Designing a nanobody against UPF0102 protein H9943_09415

The target is UPF0102 protein H9943_09415 from Oscillospiraceae. Its site combines part of a helix, several strands and their neighboring loops, including the end of the chain.

Target sequence: MDARTLGAYGESLAAAYYRKQGFEIITANYRTRMGEVDLIVSNGKLLIFVEVKARSRGALAPGRCAVTKSKQRRVIAAAKAYLASHPEWDCAMRFDVYEVTQRGMDYEEICIENAFMV

Starting nanobody: QVQLQESGGGLVQAGGSLRLSCAASGTIFSIYIWGWYRQAPGKQREWVAGINALDITRYADFVKGRFTISRDNAKNTVFLQMNSLKPEDTAVYYCNRRALPRGSADDPWGKGTQVTVSS

Predicted starting complex, target first:
Amino acid sequence: MDARTLGAYGESLAAAYYRKQGFEIITANYRTRMGEVDLIVSNGKLLIFVEVKARSRGALAPGRCAVTKSKQRRVIAAAKAYLASHPEWDCAMRFDVYEVTQRGMDYEEICIENAFMV
Amino acid sequence: QVQLQESGGGLVQAGGSLRLSCAASGTIFSIYIWGWYRQAPGKQREWVAGINALDITRYADFVKGRFTISRDNAKNTVFLQMNSLKPEDTAVYYCNRRALPRGSADDPWGKGTQVTVSS
């Protein structure tokens, strides 16, 4: 599976997870010059900015890949840009990482809630 | 349940400064909007300042640049730096969190911290 297809599948899995938790998908693939965020979701009282990490690993490649500080800054910048143009959001807010790891024919999905902060 | 402890109040002369602290427990501190409120005798509690999860701040009009809200996620603490204090700022100051737009859940208030500004 190429990286572009795995990435799109990972985003689709993340969206399904949040819908099952009672969230609506507000927007996807929000991009600015200073950064991007893969999903923005809300249940009316919590707004979540989601970074989706999709990867394929061989059986001998253990461990997880943390979102770098540089990537965290880009997600935060995109979130601030989104809020600047959507001032109606006056609620609790969180940054999540949704990890999808393909291991051969299997997939592991992990939601890391409140994975980083400003 | 959320537990709140305000501190840092006291007696100060007009023009002076105080720094209030609010330590919170029993909640995920970093995700909520944290606010400072005040209540003078015989008046309703009024909002003073707020800070959200992205450190975006807002202030009541009467603050006019004299107060600064901040927070420290590692200490689960929100602060209010109060400069150029006036007798009109005399009140009990409270902190609380907010999860909902416009309407807040009825979270228990702490005891507050008394600020008294003498002329």
């Amino acid at each position: 599976m190429d990286a572009r297809t795995l990435g799109a599948y990972g985003e689709s899995l993340a969206a399904a997870y949040y819908r099952k938790q009672g969230f609506e998908i507000i927007t996807a693939n929000y991009r600015t010059r200073m950064g991007e965020v893969d999903l923005i979701v809300s249940n009316g009282k919590l707004l979540i900015f989601v970074e989706v990490k999709a990867r394929s690993r061989g059986a001998l490649a253990p461990g997880r890949c943390a979102v770098t500080k540089s990537k965290q800054r880009r997600v935060i910048a995109a979130a601030k840009a989104y809020l600047a143009s959507h001032p109606e959001w006056d609620c609790a807010m969180r940054f999540d990482v949704y990890e999808v790891t393909q291991r051969g024919m299997d997939y592991e999905e992990i939601c890391i809630e409140n994975a980083f902060m400003v | 349940q959320v537990q709140l402890q305000e501190s840092g109040g006291g007696l100060v002369q007009a023009g002076g400064s105080l720094r209030l602290s609010c330590a919170a427990s029993g909640t995920i501190f970093s995700i909520y909007i944290w606010g400072w409120y005040r209540q003078a005798p015989g008046k309703q509690r009024e909002w003073v300042a707020g800070i959200n999860a992205l450190d975006i701040t807002r202030y009541a009009d009467f603050v006019k640049g004299r107060f600064t809200i901040s927070r420290d996620n590692a200490k689960n603490t929100v602060f209010l730096q109060m400069n150029s204090l006036k007798p009109e700022d005399t009140a009990v100051y409270y902190c609380n969190r907010r999860a909902l737009p416009r309407g807040s859940a009825d979270d228990p208030w702490g005891k507050g911290t008394q600020v008294t500004v003498s002329s």

All structures and outcomes here come from computation, not from experiment. Numbering is sequential along each chain, without an antibody scheme. Each variant mutates the parent, the best binder so far, whose binding loops are CDR1, CDR2 and CDR3.

What do A99S and S104E do in CDR3? The binder's Ala99 only grazes target Lys45, Cys91 and Ala92, and its Ser104 has no lasting contact.

Prediction: The pair is favored by the calculation and carried forward. Neither new residue holds a steady contact with the target, so the contacts do not explain the gain.

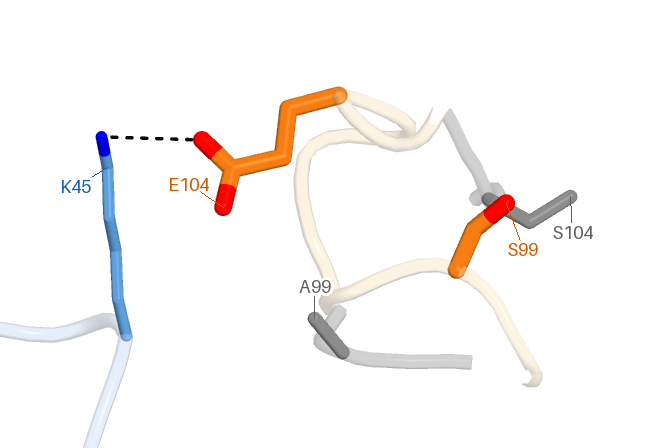
A99S and S104E with target Lys45, showing old side chains in gray, new ones in orange and target residues in blue. In every panel, a dashed line is a polar contact in that particular model; the discussion ignores those that don't recur across predictions.

How does I33R fare with P101Y? The parent's Ile33, in CDR1, lies against target Asp90 and Cys91, and its Pro101, in CDR3, also meets that aspartate.

Prediction: This variant is expected to hurt badly. It has no reliable modelled placement. Either larger side chain could crowd the target's Asp90 loop.

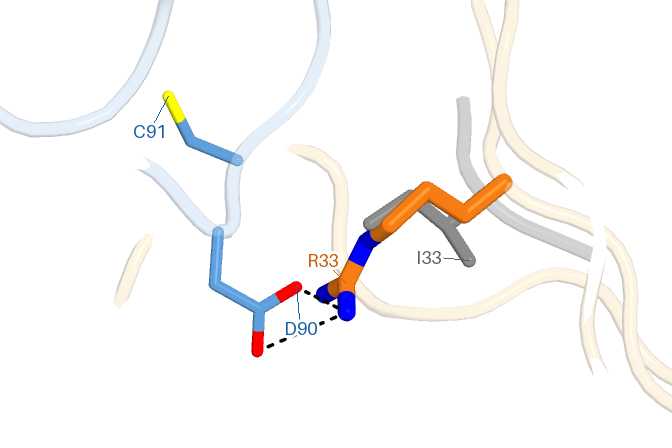
I33R with target Asp90 and Cys91.

What if P101Y comes with I31L instead? Binder Pro101 touches target Asp90, while CDR1's Ile31 rests on target Arg94 and forms a backbone-to-backbone hydrogen bond with target Met93.

Prediction: The calculation strongly disfavors the pair and finds no convincing complex. Tyrosine is common to this variant and the last, but it is not tested alone.

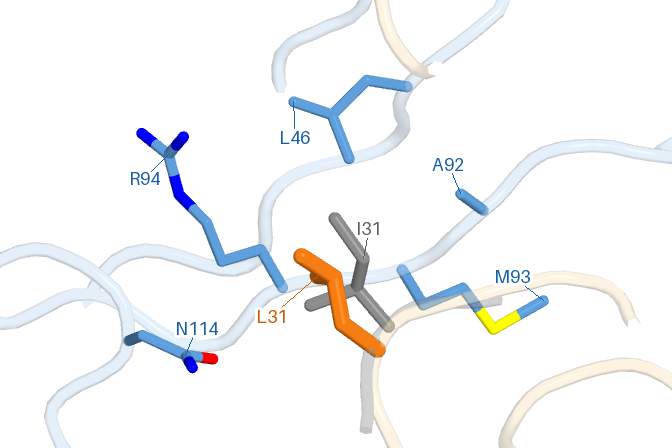
I31L with target Ala92, Met93 and Arg94.

Does D55I matter in CDR2? Binder Asp55 sits against the target's last residue, Val118.

Prediction: The mutation is predicted to be tolerated, with no clear change, and the parent stays. Isoleucine keeps that contact, while binder Leu54 loses its own with target Val118. The negative charge appears dispensable.

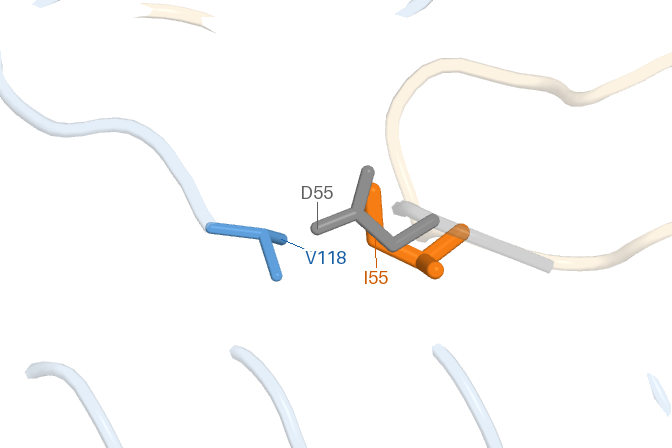
D55I with target Val118.

What follows from R98Y? In CDR3, Arg98 forms a salt bridge with target Asp90.

Prediction: R98Y is predicted to diminish binding sharply, leaving the binder's placement uncertain. Tyrosine has no positive charge to pair with aspartate, so losing the salt bridge is the likely cause.

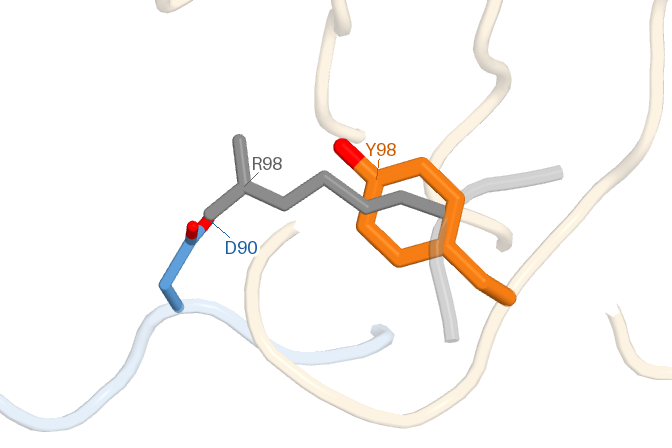
R98Y with target Asp90.

How do I33V and L54T act together? Binder Ile33 touches target Asp90 and Cys91. CDR2's Leu54 nestles among target Ala79, Lys80, Leu83, Met93, Phe95 and Val118.

Prediction: The pair is predicted to be very damaging, and no dependable arrangement emerges. Both side chains shrink, and threonine brings a hydroxyl to a largely hydrophobic pocket. Either mutation could weaken packing.

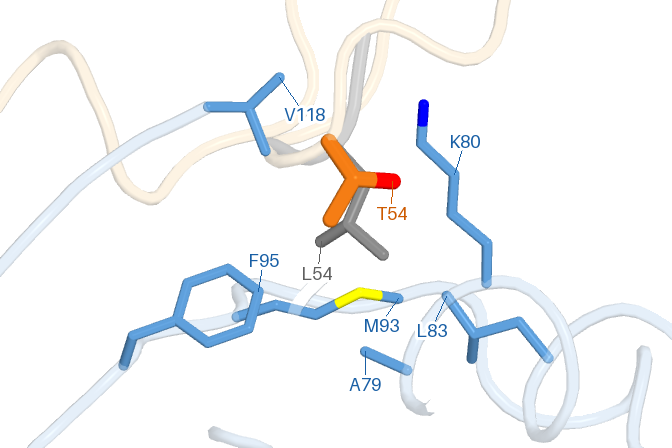
L54T with target Ala79, Lys80, Leu83, Met93, Phe95 and Val118.

What about Y32Q with L54V? CDR1's Tyr32 leans on target Ala92, and binder Leu54 occupies the pocket between helix and strand.

Prediction: This variant is heavily disfavored by the calculation. The binder docks differently: its Gln32 touches target Met93 and hydrogen bonds to that residue's backbone, while its Val54 meets target Ala84. Valine may be too short for the pocket, though the two effects cannot be separated.

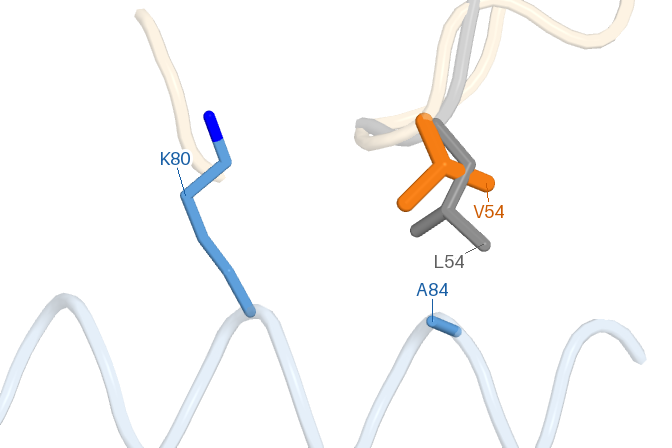
L54V with target Lys80 and Ala84.

What does P101L do by itself? The parent's Pro101 rests against target Asp90.

Prediction: P101L is predicted to boost binding greatly, and this variant becomes the parent. Leucine reaches target Leu46, and binder Ser99 settles against target Cys91 and Ala92. Binder Tyr32, Leu54 and Leu100 lose contact with target Ala92, Val118 and Lys45, respectively. Hydrophobic packing between the leucines, perhaps aided by freeing the loop from proline's constraint, plausibly outweighs those losses.

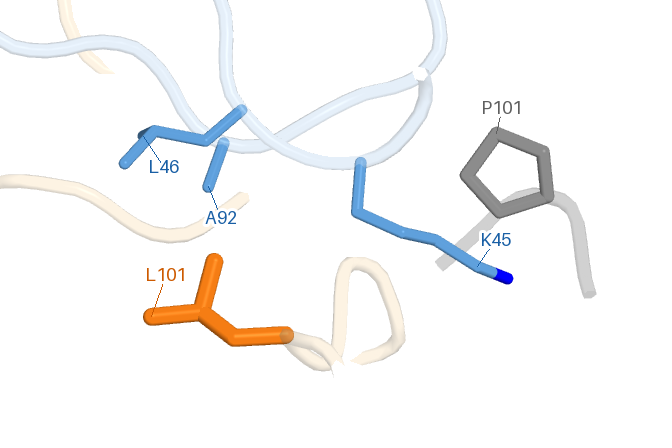
P101L with target Lys45, Leu46 and Ala92.

How does this parent respond to L54M and R58Y in CDR2? Its Leu54 still contacts target Ala79, Lys80, Leu83, Met93 and Phe95, while its Arg58 just brushes target Pro87.

Prediction: Together they are expected to hurt severely. The binder cannot be placed with confidence. Methionine is hydrophobic but may fit less snugly than branched leucine, and the tyrosine may also contribute.

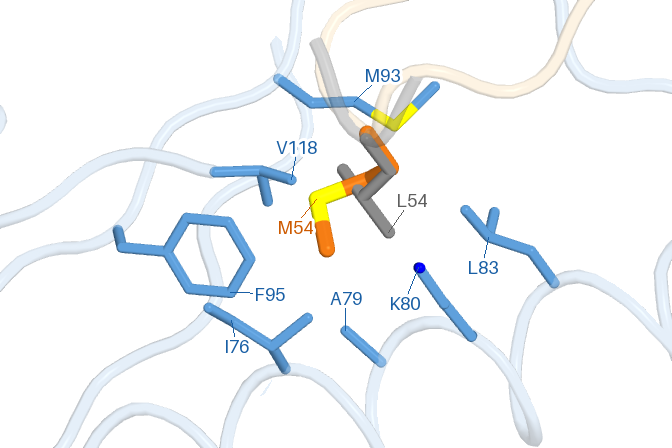
L54M with target Ala79, Lys80, Leu83, Met93 and Phe95.

What happens with S30W? CDR1's Ser30 hydrogen bonds to target Asn114 and touches target Met117.

Prediction: The calculation strongly disfavors it. Tryptophan contacts both residues but lacks the hydrogen bond, and binder Asp55 parts from target Val118. Bulk seems a poor substitute for a small polar group here.

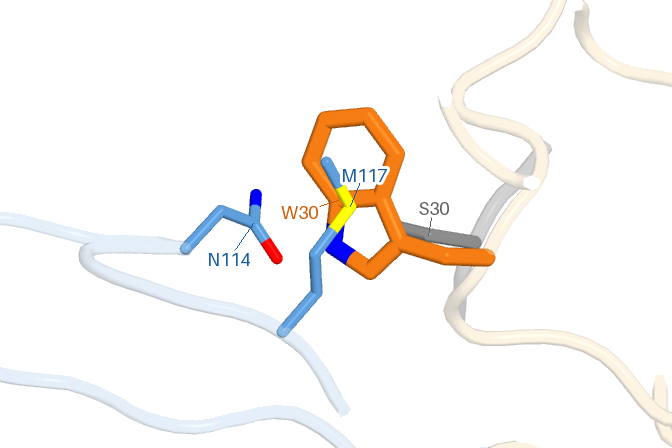
S30W with target Asn114 and Met117.

Does N52T make a difference? CDR2's Asn52 makes only glancing contact with target Met93.

Prediction: N52T is predicted to be highly damaging, with no trustworthy docking. So light a contact does not explain this, although threonine's branching might disturb the loop's shape.

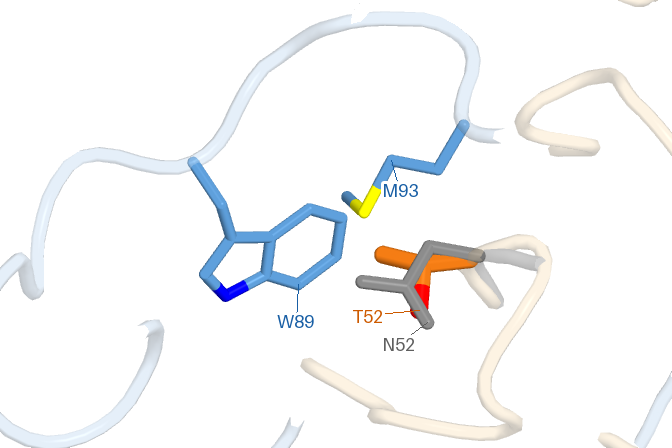
N52T with target Trp89 and Met93.

What comes of the aromatic pair I31Y and L54F? Binder Ile31 lies along target Met93 and Arg94, and binder Leu54 sits in the pocket containing target Leu83 and Phe95.

Prediction: The pair is predicted to diminish binding steeply. No well-defined complex results. Either ring may be too large for the space it inherits.

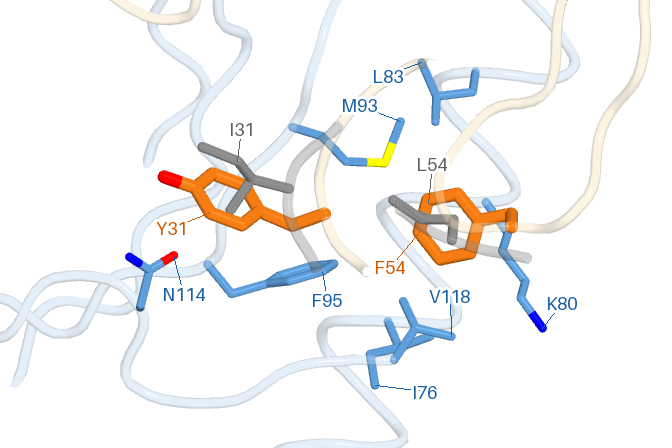
L54F and I31Y with target Leu83, Met93, Phe95 and Asn114.

Where does I31L with L101F lead? The parent's Ile31 pairs its backbone with target Met93 and touches target Arg94, while its Leu101 meets target Leu46.

Prediction: This variant is strongly disfavored, and its binding geometry is unresolved. Both variants containing I31L fare poorly, but both also put a ring at binder position 101, so the cause remains open.

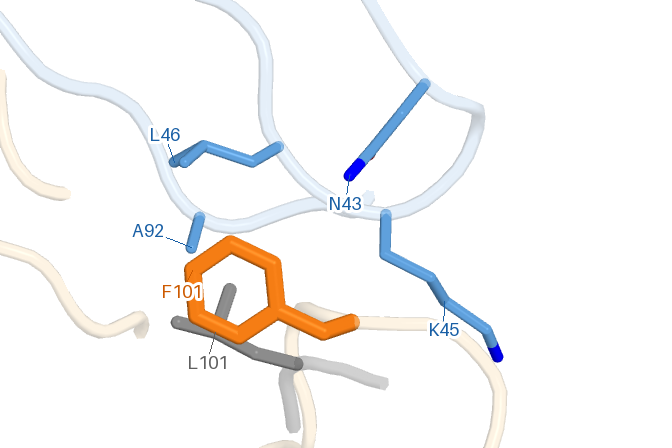
L101F with target Asn43, Lys45, Leu46 and Ala92.

What is the effect of I33Q alone? Binder Ile33 presses against target Asp90 and Cys91.

Prediction: I33Q is expected to hurt. Glutamine touches target Asp90 and hydrogen bonds to it and to the backbone of target Cys91, while binder Ser99 loses target Ala92. The new bonds may not repay the cost of stripping water from an amide and giving up isoleucine's packing.

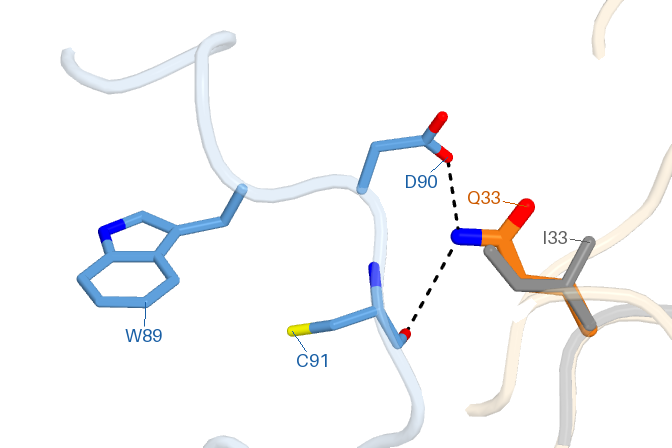
I33Q with target Trp89, Asp90 and Cys91.

And L54Q alone? Binder Leu54 is surrounded by target Ala79, Lys80, Leu83, Met93 and Phe95.

Prediction: The mutation is predicted to be severely damaging, and no credible placement is found. This isolates the position and suggests that the hydrophobic pocket accommodates a polar amide poorly.

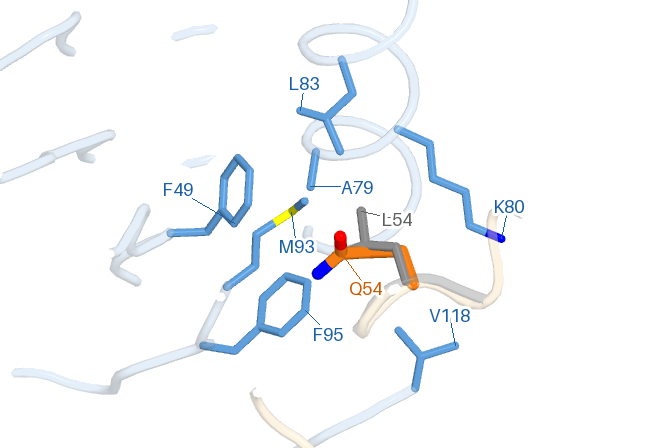
L54Q with target Ala79, Lys80, Leu83, Met93 and Phe95.

What do D55G and R58N bring? Binder Asp55 contacts target Val118, and binder Arg58 skims target Pro87.

Prediction: The calculation disfavors them by a wide margin. Neither new residue keeps a stable contact. Binder Ile56 also loses target Leu83, and binder Ser99 loses target Cys91 and Ala92. Glycine may loosen CDR2, though its effect is not isolated.

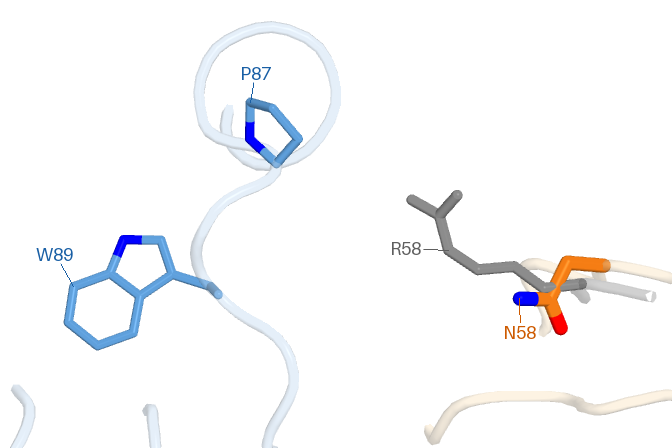
R58N with target Pro87 and Trp89.

The best design overall carries A99S, S104E and P101L, and the calculation strongly favors it over the start.

Final nanobody: QVQLQESGGGLVQAGGSLRLSCAASGTIFSIYIWGWYRQAPGKQREWVAGINALDITRYADFVKGRFTISRDNAKNTVFLQMNSLKPEDTAVYYCNRRSLLRGEADDPWGKGTQVTVSS

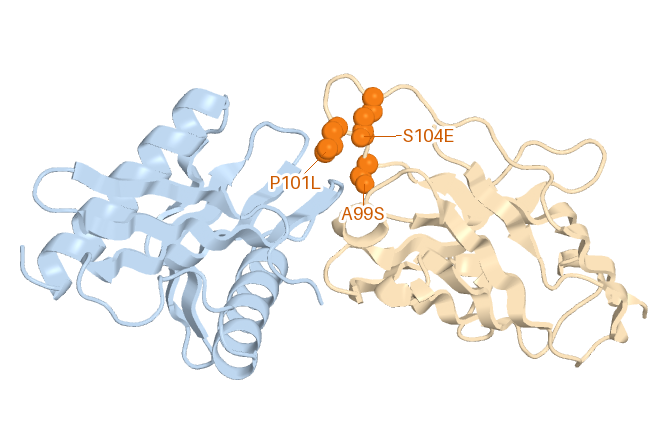
The final complex, with the target pale blue, the binder pale orange and side chains that differ from the start as orange spheres.

The predictions favor a binder with leucine at 54, in the target's pocket around Leu83, Met93 and Phe95, and leucine at 101, against target Leu46. Around these hydrophobic contacts, they favor positively charged Arg98 opposite target Asp90, small polar Ser30 beside target Asn114, and nonpolar Ile33 against target Asp90 and Cys91. The binder also keeps Asn52, whose role is unclear, and Ile31, which pairs its backbone with target Met93 but is never mutated alone. Its position 55 accepts aspartate or isoleucine.

In the binder, the predictions argue against glutamine at 33 or 54, tryptophan at 30, threonine at 52 and tyrosine at 98. Other replacements tried at 54, and rings at 31 or 101, are suspect too, though they appear only alongside other mutations. On this surface, well-fitted aliphatic packing and the existing polar pairings appear to count for more than added bulk or extra hydrogen bonds.